User: What chemical problem does this site pose? The target is an AMP-binding enzyme C-terminal domain-containing protein from an Actinomycetes bacterium, and the binder is an antibody Fv.

Target: MDRESDMILSGGVNIYPREIEDALLLHPEIVEVAVVGRPSREWGEEVVAYVVTNSSRPVEQLVAEAIGDVAPYKRPRQTFLVESLPRNSTGKLLKRELRDQAAATGTTPEVSA

Starting binder: VH: EVQLVESGGGLVQPGGSLRLSCAASEFTISDYFMSWVRQAPGKGLEWVSVIAPGGLTNYADSVKGRFTISRDSSKNTLYLQMNSLRAEDTAVYYCARQDEFLHFDYWGQGTLVTVSS VL: DIQMTQPPSPLFASVGDRVTITCRASQSIVSFLAWYQQKPGKAPKLLIYKASSLQSGVPSRFSGSGSETEFTLTISSLQPDDFATYYCQQGESLLSTFGQGTKVEIK

A model of the two together, with the target as the first chain:
């Protein structure tokens, strides 16, 4: 099965990070965002967000305001407040580094049959 | 209209096995989160197991290791294999479809499983 | 696991009464709360999804409200067909959970 490297399979549903990133970036207090997947016992893979803000408010509150009531399998299950996103010398976002960080925080799905 | 029809219930002794079936019509079962939900006589609803569109499964702790949810897309049918049955597994078992918010929008009529010596 | 609590007991009411049934979650479930009606010998029927959205074919006397951890089902004017057991259910987790049910009985 061919899967784009950025796609997240949450509960077996294809999630494109750009969809969620675009929604989050509409929030005036969210400056930068990167959305990646991580291993999840419950979902197989789950959505997480790395967020840069210009606000002192809790980042989870900003994300909740921005994302609304989208389907549970599309919601970021954890949001990481960061001072900056990793980029190479040309300014390209290094999502692989974020996926590796996120993978360390995830859980392994239990397979029963 | 969407229909879910369960079958395979019956009387079984403790330690026995039983397989429940749920035939779906008017929708493709593999496109949805599908669950089994049970209700012991005179008791409330208890979620048992789910299978996701991509095949990921989850189970209630009370049945984990004994029950297996599965589906056959060619027959548009959901299954629940129940092994090592106990008296406390006695219940009406419902097949239910979940909407995109994981609420149960369609239910079958239920099939009774009785575990008794 | 997310625990769903409905206050225990039969709720006694008369036709025409405004009936309110509450449901509390042990942690935030955002708005992923459904209400079901069940009559004896029948499968549950979805009434309200996403806390406040009325399922197709459900009478407008039913309404839902609440968010996060506290939710309410309201029947604005109880009808004879509404004597039943009502369950709340959270859809925030794939490990779904129900409240224990609230039976509405004739006073």
């Amino acid at each position: 099965m061919d899967r784009e490297s950025d796609m997240i399979l949450s509960g077996g549903v294809n999630i494109y990070p750009r969809e969620i990133e675009d929604a989050l970036l509409l929030h005036p207090e969210i400056v930068e965002v990167a959305v990646v997947g991580r291993p999840s016992r419950e979902w197989g893979e789950e959505v997480v967000a790395y967020v840069v803000t210009n606000s002192s408010r809790p980042v989870e509150q900003l994300v909740a305001e921005a994302i609304g009531d989208v389907a549970p399998y599309k919601r970021p299950r954890q949001t990481f407040l960061v001072e900056s996103l990793p980029r190479n010398s040309t300014g390209k976002l290094l999502k692989r580094e974020l996926r590796d960080q996120a993978a360390a925080t995830g859980t392994t799905p239990e397979v029963s049959a | 209209e969407v229909q879910l029809v369960e079958s395979g219930g019956g009387l079984v002794q403790p330690g026995g096995s039983l397989r429940l079936s749920c035939a779906a019509s008017e929708f493709t079962i593999s496109d949805y989160f599908m669950s089994w939900v049970r209700q012991a006589p005179g008791k409330g609803l208890e979620w048992v197991s789910v299978i996701a569109p991509g095949g990921l499964t989850n189970y209630a702790d009370s049945v984990k290791g004994r029950f297996t949810i599965s589906r056959d897309s060619s027959k548009n049918t959901l299954y629940l294999q129940m092994n090592s049955l106990r008296a406390e597994d006695t219940a009406v078992y419902y097949c239910a479809r979940q909407d995109e918010f994981l609420h149960f929008d369609y239910w079958g009529q239920g099939t009774l499983v009785t575990v008794s010596s | 696991d997310i625990q769903m609590t409905q206050p225990p007991s039969p709720l006694f009411a008369s036709v025409g009464d405004r009936v309110t049934i509450t449901c509390r979650a042990s942690q935030s479930i955002v708005s992923f709360l459904a209400w079901y009606q069940q009559k004896p010998g029948k499968a549950p029927k979805l009434l309200i999804y996403k806390a406040s959205s009325l399922q197709s074919g459900v009478p407008s006397r039913f309404s839902g409200s609440g968010s996060e951890t506290e939710f309410t089902l309201t029947i604005s004017s109880l009808q004879p067909d509404d004597f039943a057991t009502y369950y709340c259910q959270q859809g925030e987790s794939l490990l779904s959970t129900f409240g224990q049910g609230t039976k509405v009985e004739i006073k």

Reply: The binder has to cover exposed nonpolar side chains and glycine-rich loops while satisfying the charges beside them. Every structure and binding outcome here is a prediction from modelling, not a measurement. HC and LC mark the binder's heavy and light chains, and each chain is numbered sequentially.

At the start, HC F33 lies against target G11, V13 and Y73, and HC L102 spans target W43 and P72. LC K50 and LC E92 form salt bridges with target D69 and R77, respectively.

User: Characterise the binding outcome of the first step, HC P53W.

Reply: Predicted binding is about unchanged. In CDR-H2, proline only grazes target G11 and V13, whereas tryptophan rests against V13. The larger ring brings no clear benefit, so the starting design remains the running best.

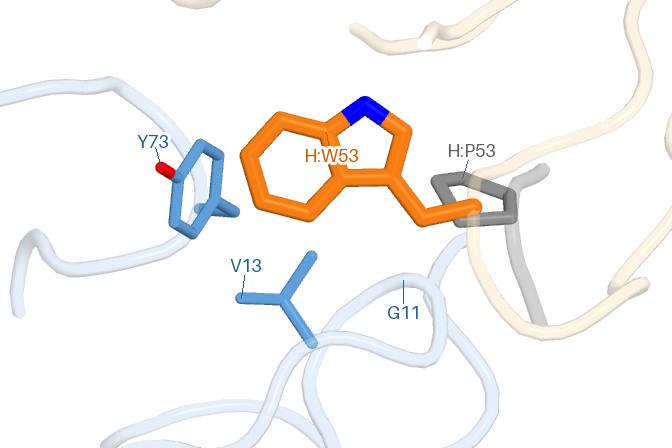
HC P53W beside target G11, V13 and Y73, with the old side chain gray, the new one orange and target residues blue. The close-ups each come from a single predicted structure, whose polar contacts are dashed; the text counts only contacts that most of the models share.

User: Is HC L56V with HC N58K favourable or unfavourable for binding?

Reply: Unfavourable, by prediction. The shorter valine gives up leucine's packing on target W43 and G44, and lysine loses asparagine's hydrogen bond to the target E42 backbone. The binder shifts, gaining contacts through HC Y32, F33 and P53 but losing others at target A71 and P72. Neither substitution is kept.

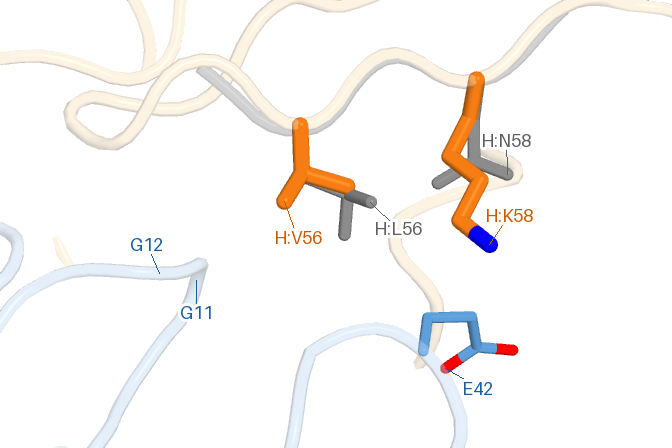
HC L56V and N58K near target G11, G12 and E42, with the old binder laid onto the new pose.

User: Is the variant with LC G91R and LC L94Y a poorer binder than the running best?

Reply: Yes, it is predicted to be far poorer. In CDR-L3, glycine sits at the edge of target P72, while leucine packs against target E42 and W43 and hydrogen-bonds to E42 through its backbone. The variant cannot be placed reliably, so crowding by the two larger side chains is only an inference.

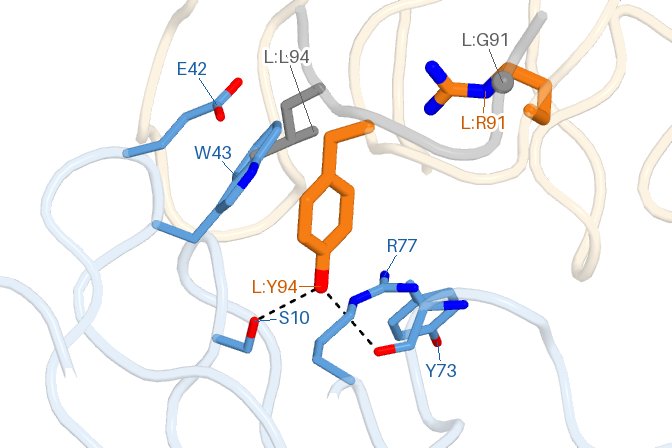
LC G91R and L94Y with target E42, W43, Y73 and R77.

User: True or false: HC L56F, LC F32Q and LC L94V together would boost affinity.

Reply: False; computed affinity stays about level. HC F56 extends its packing to target G11 and E42, but LC Q32 loses target R75, and LC V94 loses the backbone hydrogen bond to target E42. Gains and losses may cancel, and the running best stands.

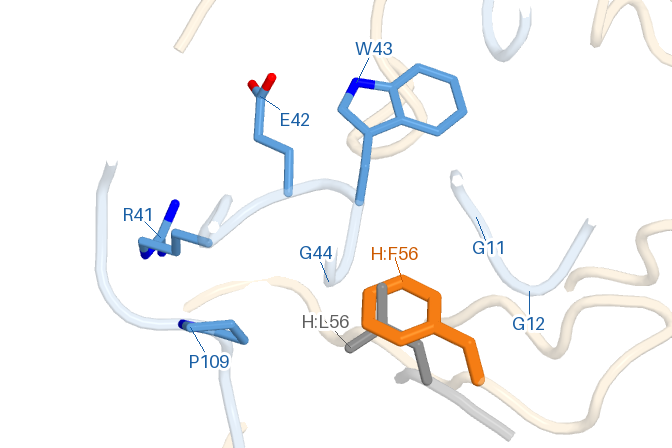
HC L56F among target G11, E42, W43 and G44.

User: How does LC F32V affect the thermodynamic favourability of binding?

Reply: It goes down in the model. The CDR-L1 phenylalanine covers target P72 and R75, and with valine no dependable pose emerges. Valine may be too short to replace that packing.

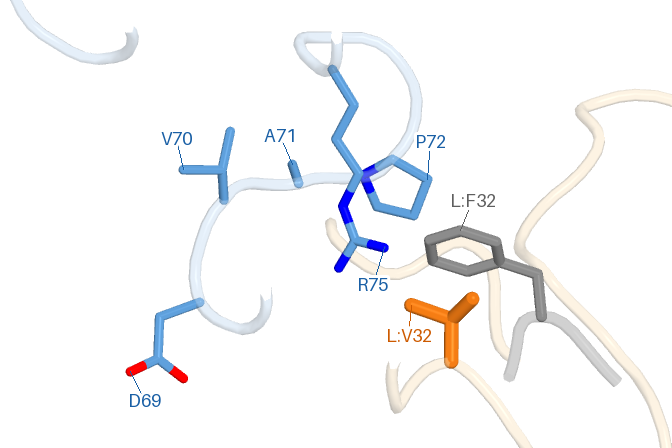
LC F32V facing target D69, P72 and R75.

User: Should I expect LC S93H to leave binding intact, or change it?

Reply: Expect a change for the worse. Serine hydrogen-bonds to target E42, while the histidine variant's placement is uncertain. A bulky ring may not reproduce the geometry of the small hydroxyl.

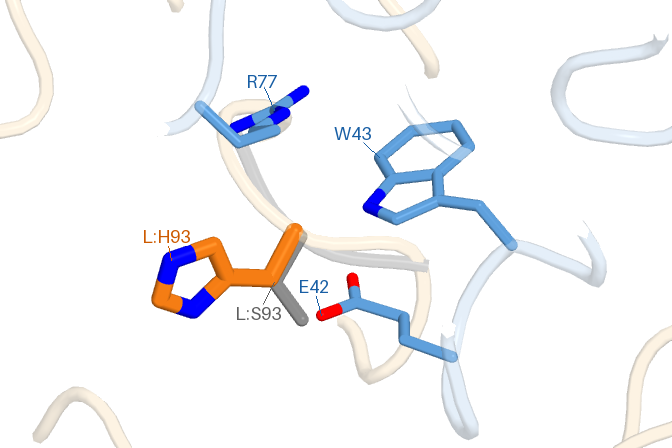
LC S93H laid onto the earlier pose, near target E42, W43 and R77.

User: Characterise the binding outcome of LC S93K.

Reply: Predicted binding is impaired. Lysine lies against target E42 but loses serine's hydrogen bond and forms no salt bridge, although LC L95 gains a backbone hydrogen bond to E42. Both substitutions at this position suggest that a well-placed hydroxyl matters more than size or opposite charge.

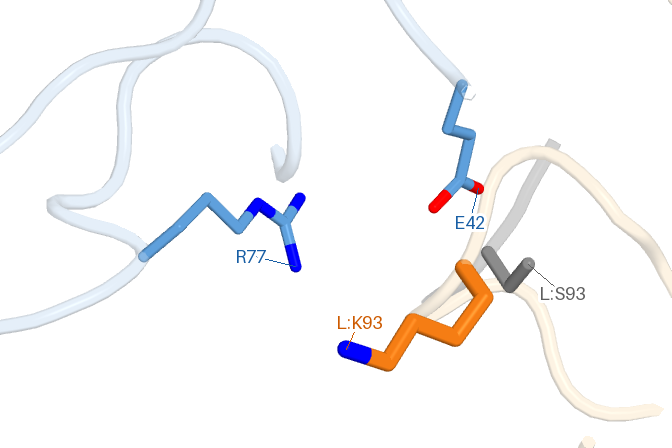
LC S93K beside target E42 and R77.

User: Is HC A52V with HC F101Y favourable or unfavourable?

Reply: Favourable for predicted binding, and both enter the running best. HC V52 still meets target G11, and HC Y101 in CDR-H3 still meets target A71. Valine may fill space over the glycine, and tyrosine adds a hydroxyl, but the unchanged contacts do not show which helps.

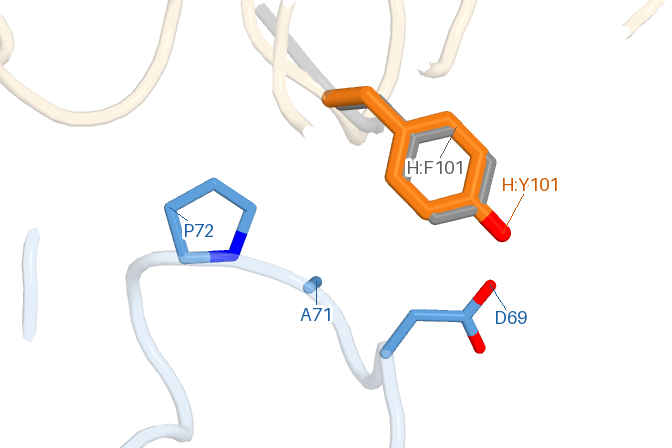
HC F101Y with target D69, A71 and P72.

User: Do HC L56R and HC L102F make a poorer binder than the running best?

Reply: Yes, a much poorer one by prediction. Both leucines lean on target W43, and HC L102 also reaches target P72. No reliable arrangement is found for the variant; a charge and a rigid ring may fit this nonpolar patch badly.

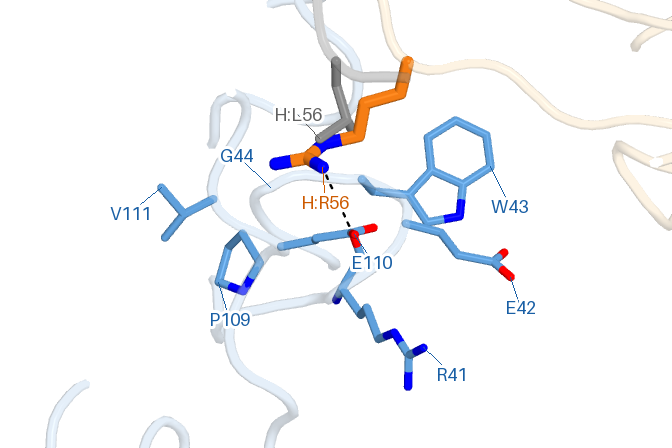
HC L56R near target R41, E42, W43 and G44.

User: True or false: HC Y101A with LC L94V would boost affinity.

Reply: False; modelled affinity drops sharply. Alanine removes the ring that covers target A71, and valine shortens the side chain at target E42 and W43. The new contacts are uncertain. Since LC L94V is tolerated in an earlier combination, the missing ring is the likelier cause, though it is not isolated.

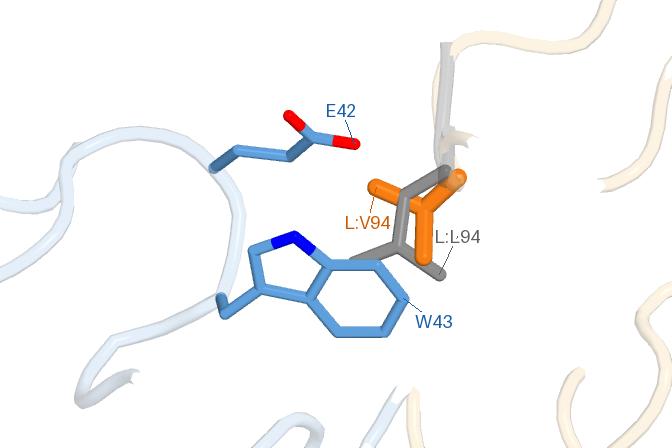
LC L94V laid onto the earlier pose, beside target E42 and W43.

User: How does HC G55D affect the favourability of binding?

Reply: It is predicted to go up, and the substitution is carried forward. Neither glycine nor aspartate at this CDR-H2 position touches the target consistently, so the contacts do not explain the gain.

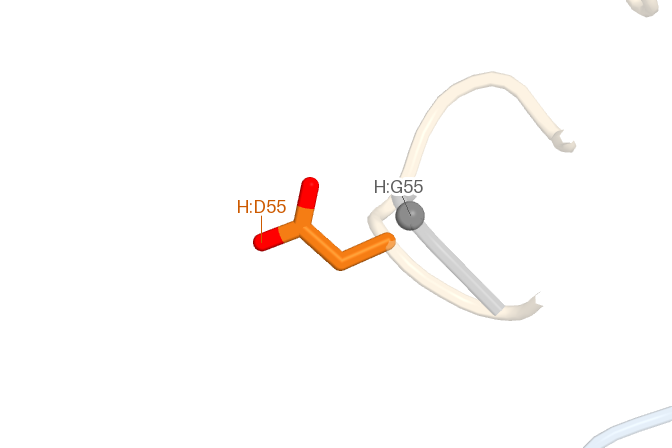
HC G55D, with no target residue close enough to be drawn.

User: Should I expect HC P53T, HC L56V and HC L102N to leave binding intact, or change it?

Reply: Expect a large change for the worse. The proline only brushes the target, but the leucines between them cover target W43, G44 and P72. The variant has no trustworthy pose. Shortening one leucine and making the other polar plausibly strips that nonpolar cover.

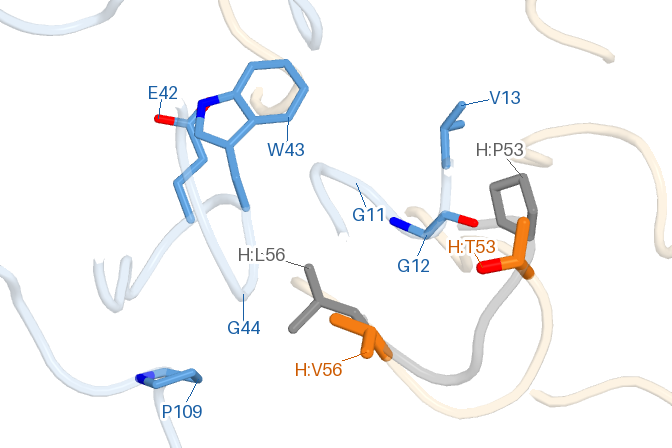
HC P53T and L56V laid onto the earlier pose, near target G11, V13, W43 and G44.

User: Characterise the binding outcome of HC Y59L with HC Y101M.

Reply: Binding is impaired in the model. HC L59 loses tyrosine's contact with target S112, while HC M101 keeps target A71 and adds V70. The salt bridge from HC K64 to target E110 also goes, as does LC F32's contact with target D69. These losses appear to outweigh methionine's extra contact.

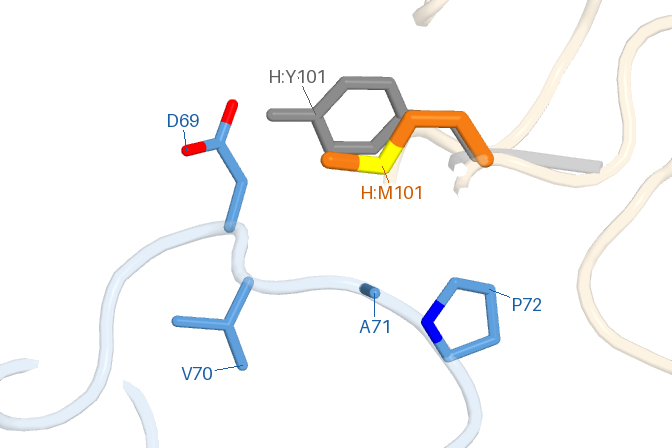
HC Y101M against target D69, V70, A71 and P72.

User: Is HC L102R with LC G91E favourable or unfavourable?

Reply: Strongly unfavourable, by prediction. Leucine packs against target W43 and P72, and glycine just reaches P72. The variant cannot be positioned with confidence, but burying two charged side chains by that proline is probably costly.

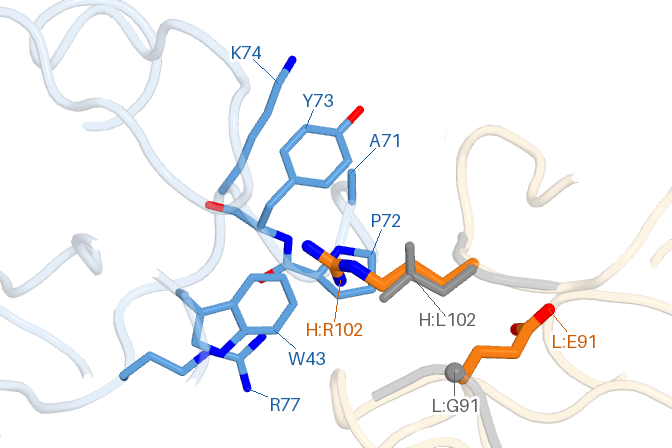
HC L102R and LC G91E laid onto the earlier pose, near target W43, P72, Y73 and R77.

User: Do HC Y101F, HC L102F and LC F32P make a poorer binder than the running best?

Reply: Yes, the prediction is far poorer. Beforehand, HC Y101 covers target A71, HC L102 covers W43 and P72, and LC F32 covers D69, V70, P72 and R75. Afterwards the pose is unresolved. Proline may distort CDR-L1, and HC L102F again accompanies a large loss, but the effects cannot be separated.

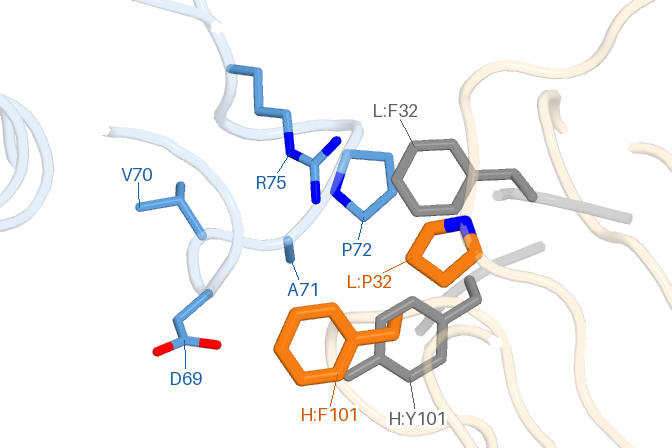
LC F32P and HC Y101F with target D69, A71, P72 and R75.

User: True or false: HC H103A, LC V30F and LC F32I together would boost affinity.

Reply: True, predicted affinity goes up, and all three join the running best. LC F30 puts a ring where valine met target R75, while LC I32 retains only target P72. HC position 103 has no steady contact before or after.

LC S31 gains a hydrogen bond to target D69, and LC E92 gains packing and a salt bridge with target R75. These may outweigh losing LC K50's salt bridge to target D69 and HC L102's contact with target W43. No single substitution can take the credit.

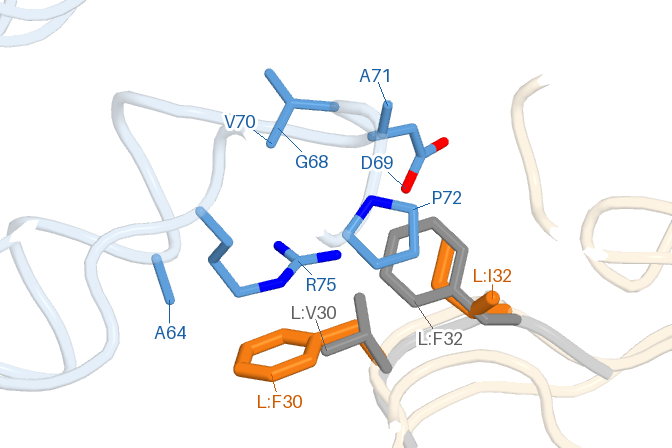
LC V30F and F32I near target D69, P72 and R75.

User: Which design is best overall?

Reply: The one carrying HC A52V, G55D, F101Y and H103A with LC V30F and F32I. It is predicted to bind far better than the start, with a confidently modelled interface.

Final sequence: VH: EVQLVESGGGLVQPGGSLRLSCAASEFTISDYFMSWVRQAPGKGLEWVSVIVPGDLTNYADSVKGRFTISRDSSKNTLYLQMNSLRAEDTAVYYCARQDEYLAFDYWGQGTLVTVSS VL: DIQMTQPPSPLFASVGDRVTITCRASQSIFSILAWYQQKPGKAPKLLIYKASSLQSGVPSRFSGSGSETEFTLTISSLQPDDFATYYCQQGESLLSTFGQGTKVEIK

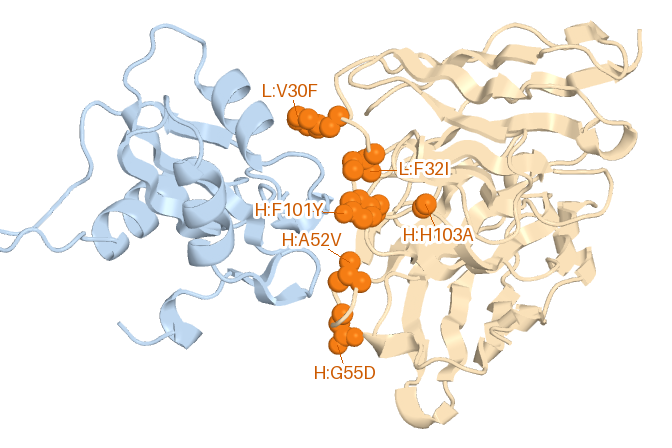
The final complex, with the target pale blue, the binder pale orange and side chains that differ from the start as orange spheres.

User: What does this target want from a binder?

Reply: The predictions favour nonpolar cover ringed by well-placed polar groups. Aromatic rings suit HC F33 on target G11, V13 and Y73, LC F30 on target R75, and HC Y101, which covers target A71 and hydrogen-bonds to the D69 backbone. Aliphatic side chains suit HC V52 on target G11, HC L56 and LC L94 on target W43, and HC L102 and LC I32 on target P72.

Target E42 takes hydrogen bonds from HC N58, LC S93 and the LC L94 backbone. LC S31 offers a hydroxyl to target D69, and acidic LC E92 pairs with target R75 and R77. Aspartate at HC 55 is also favoured, for reasons that remain unclear.

The predictions argue against histidine or lysine at LC 93 and against valine at LC 32. On evidence from combined substitutions only, they also discourage replacing HC L102, removing the ring at HC 101, putting valine or arginine at HC 56, and placing a large charged side chain at LC 91.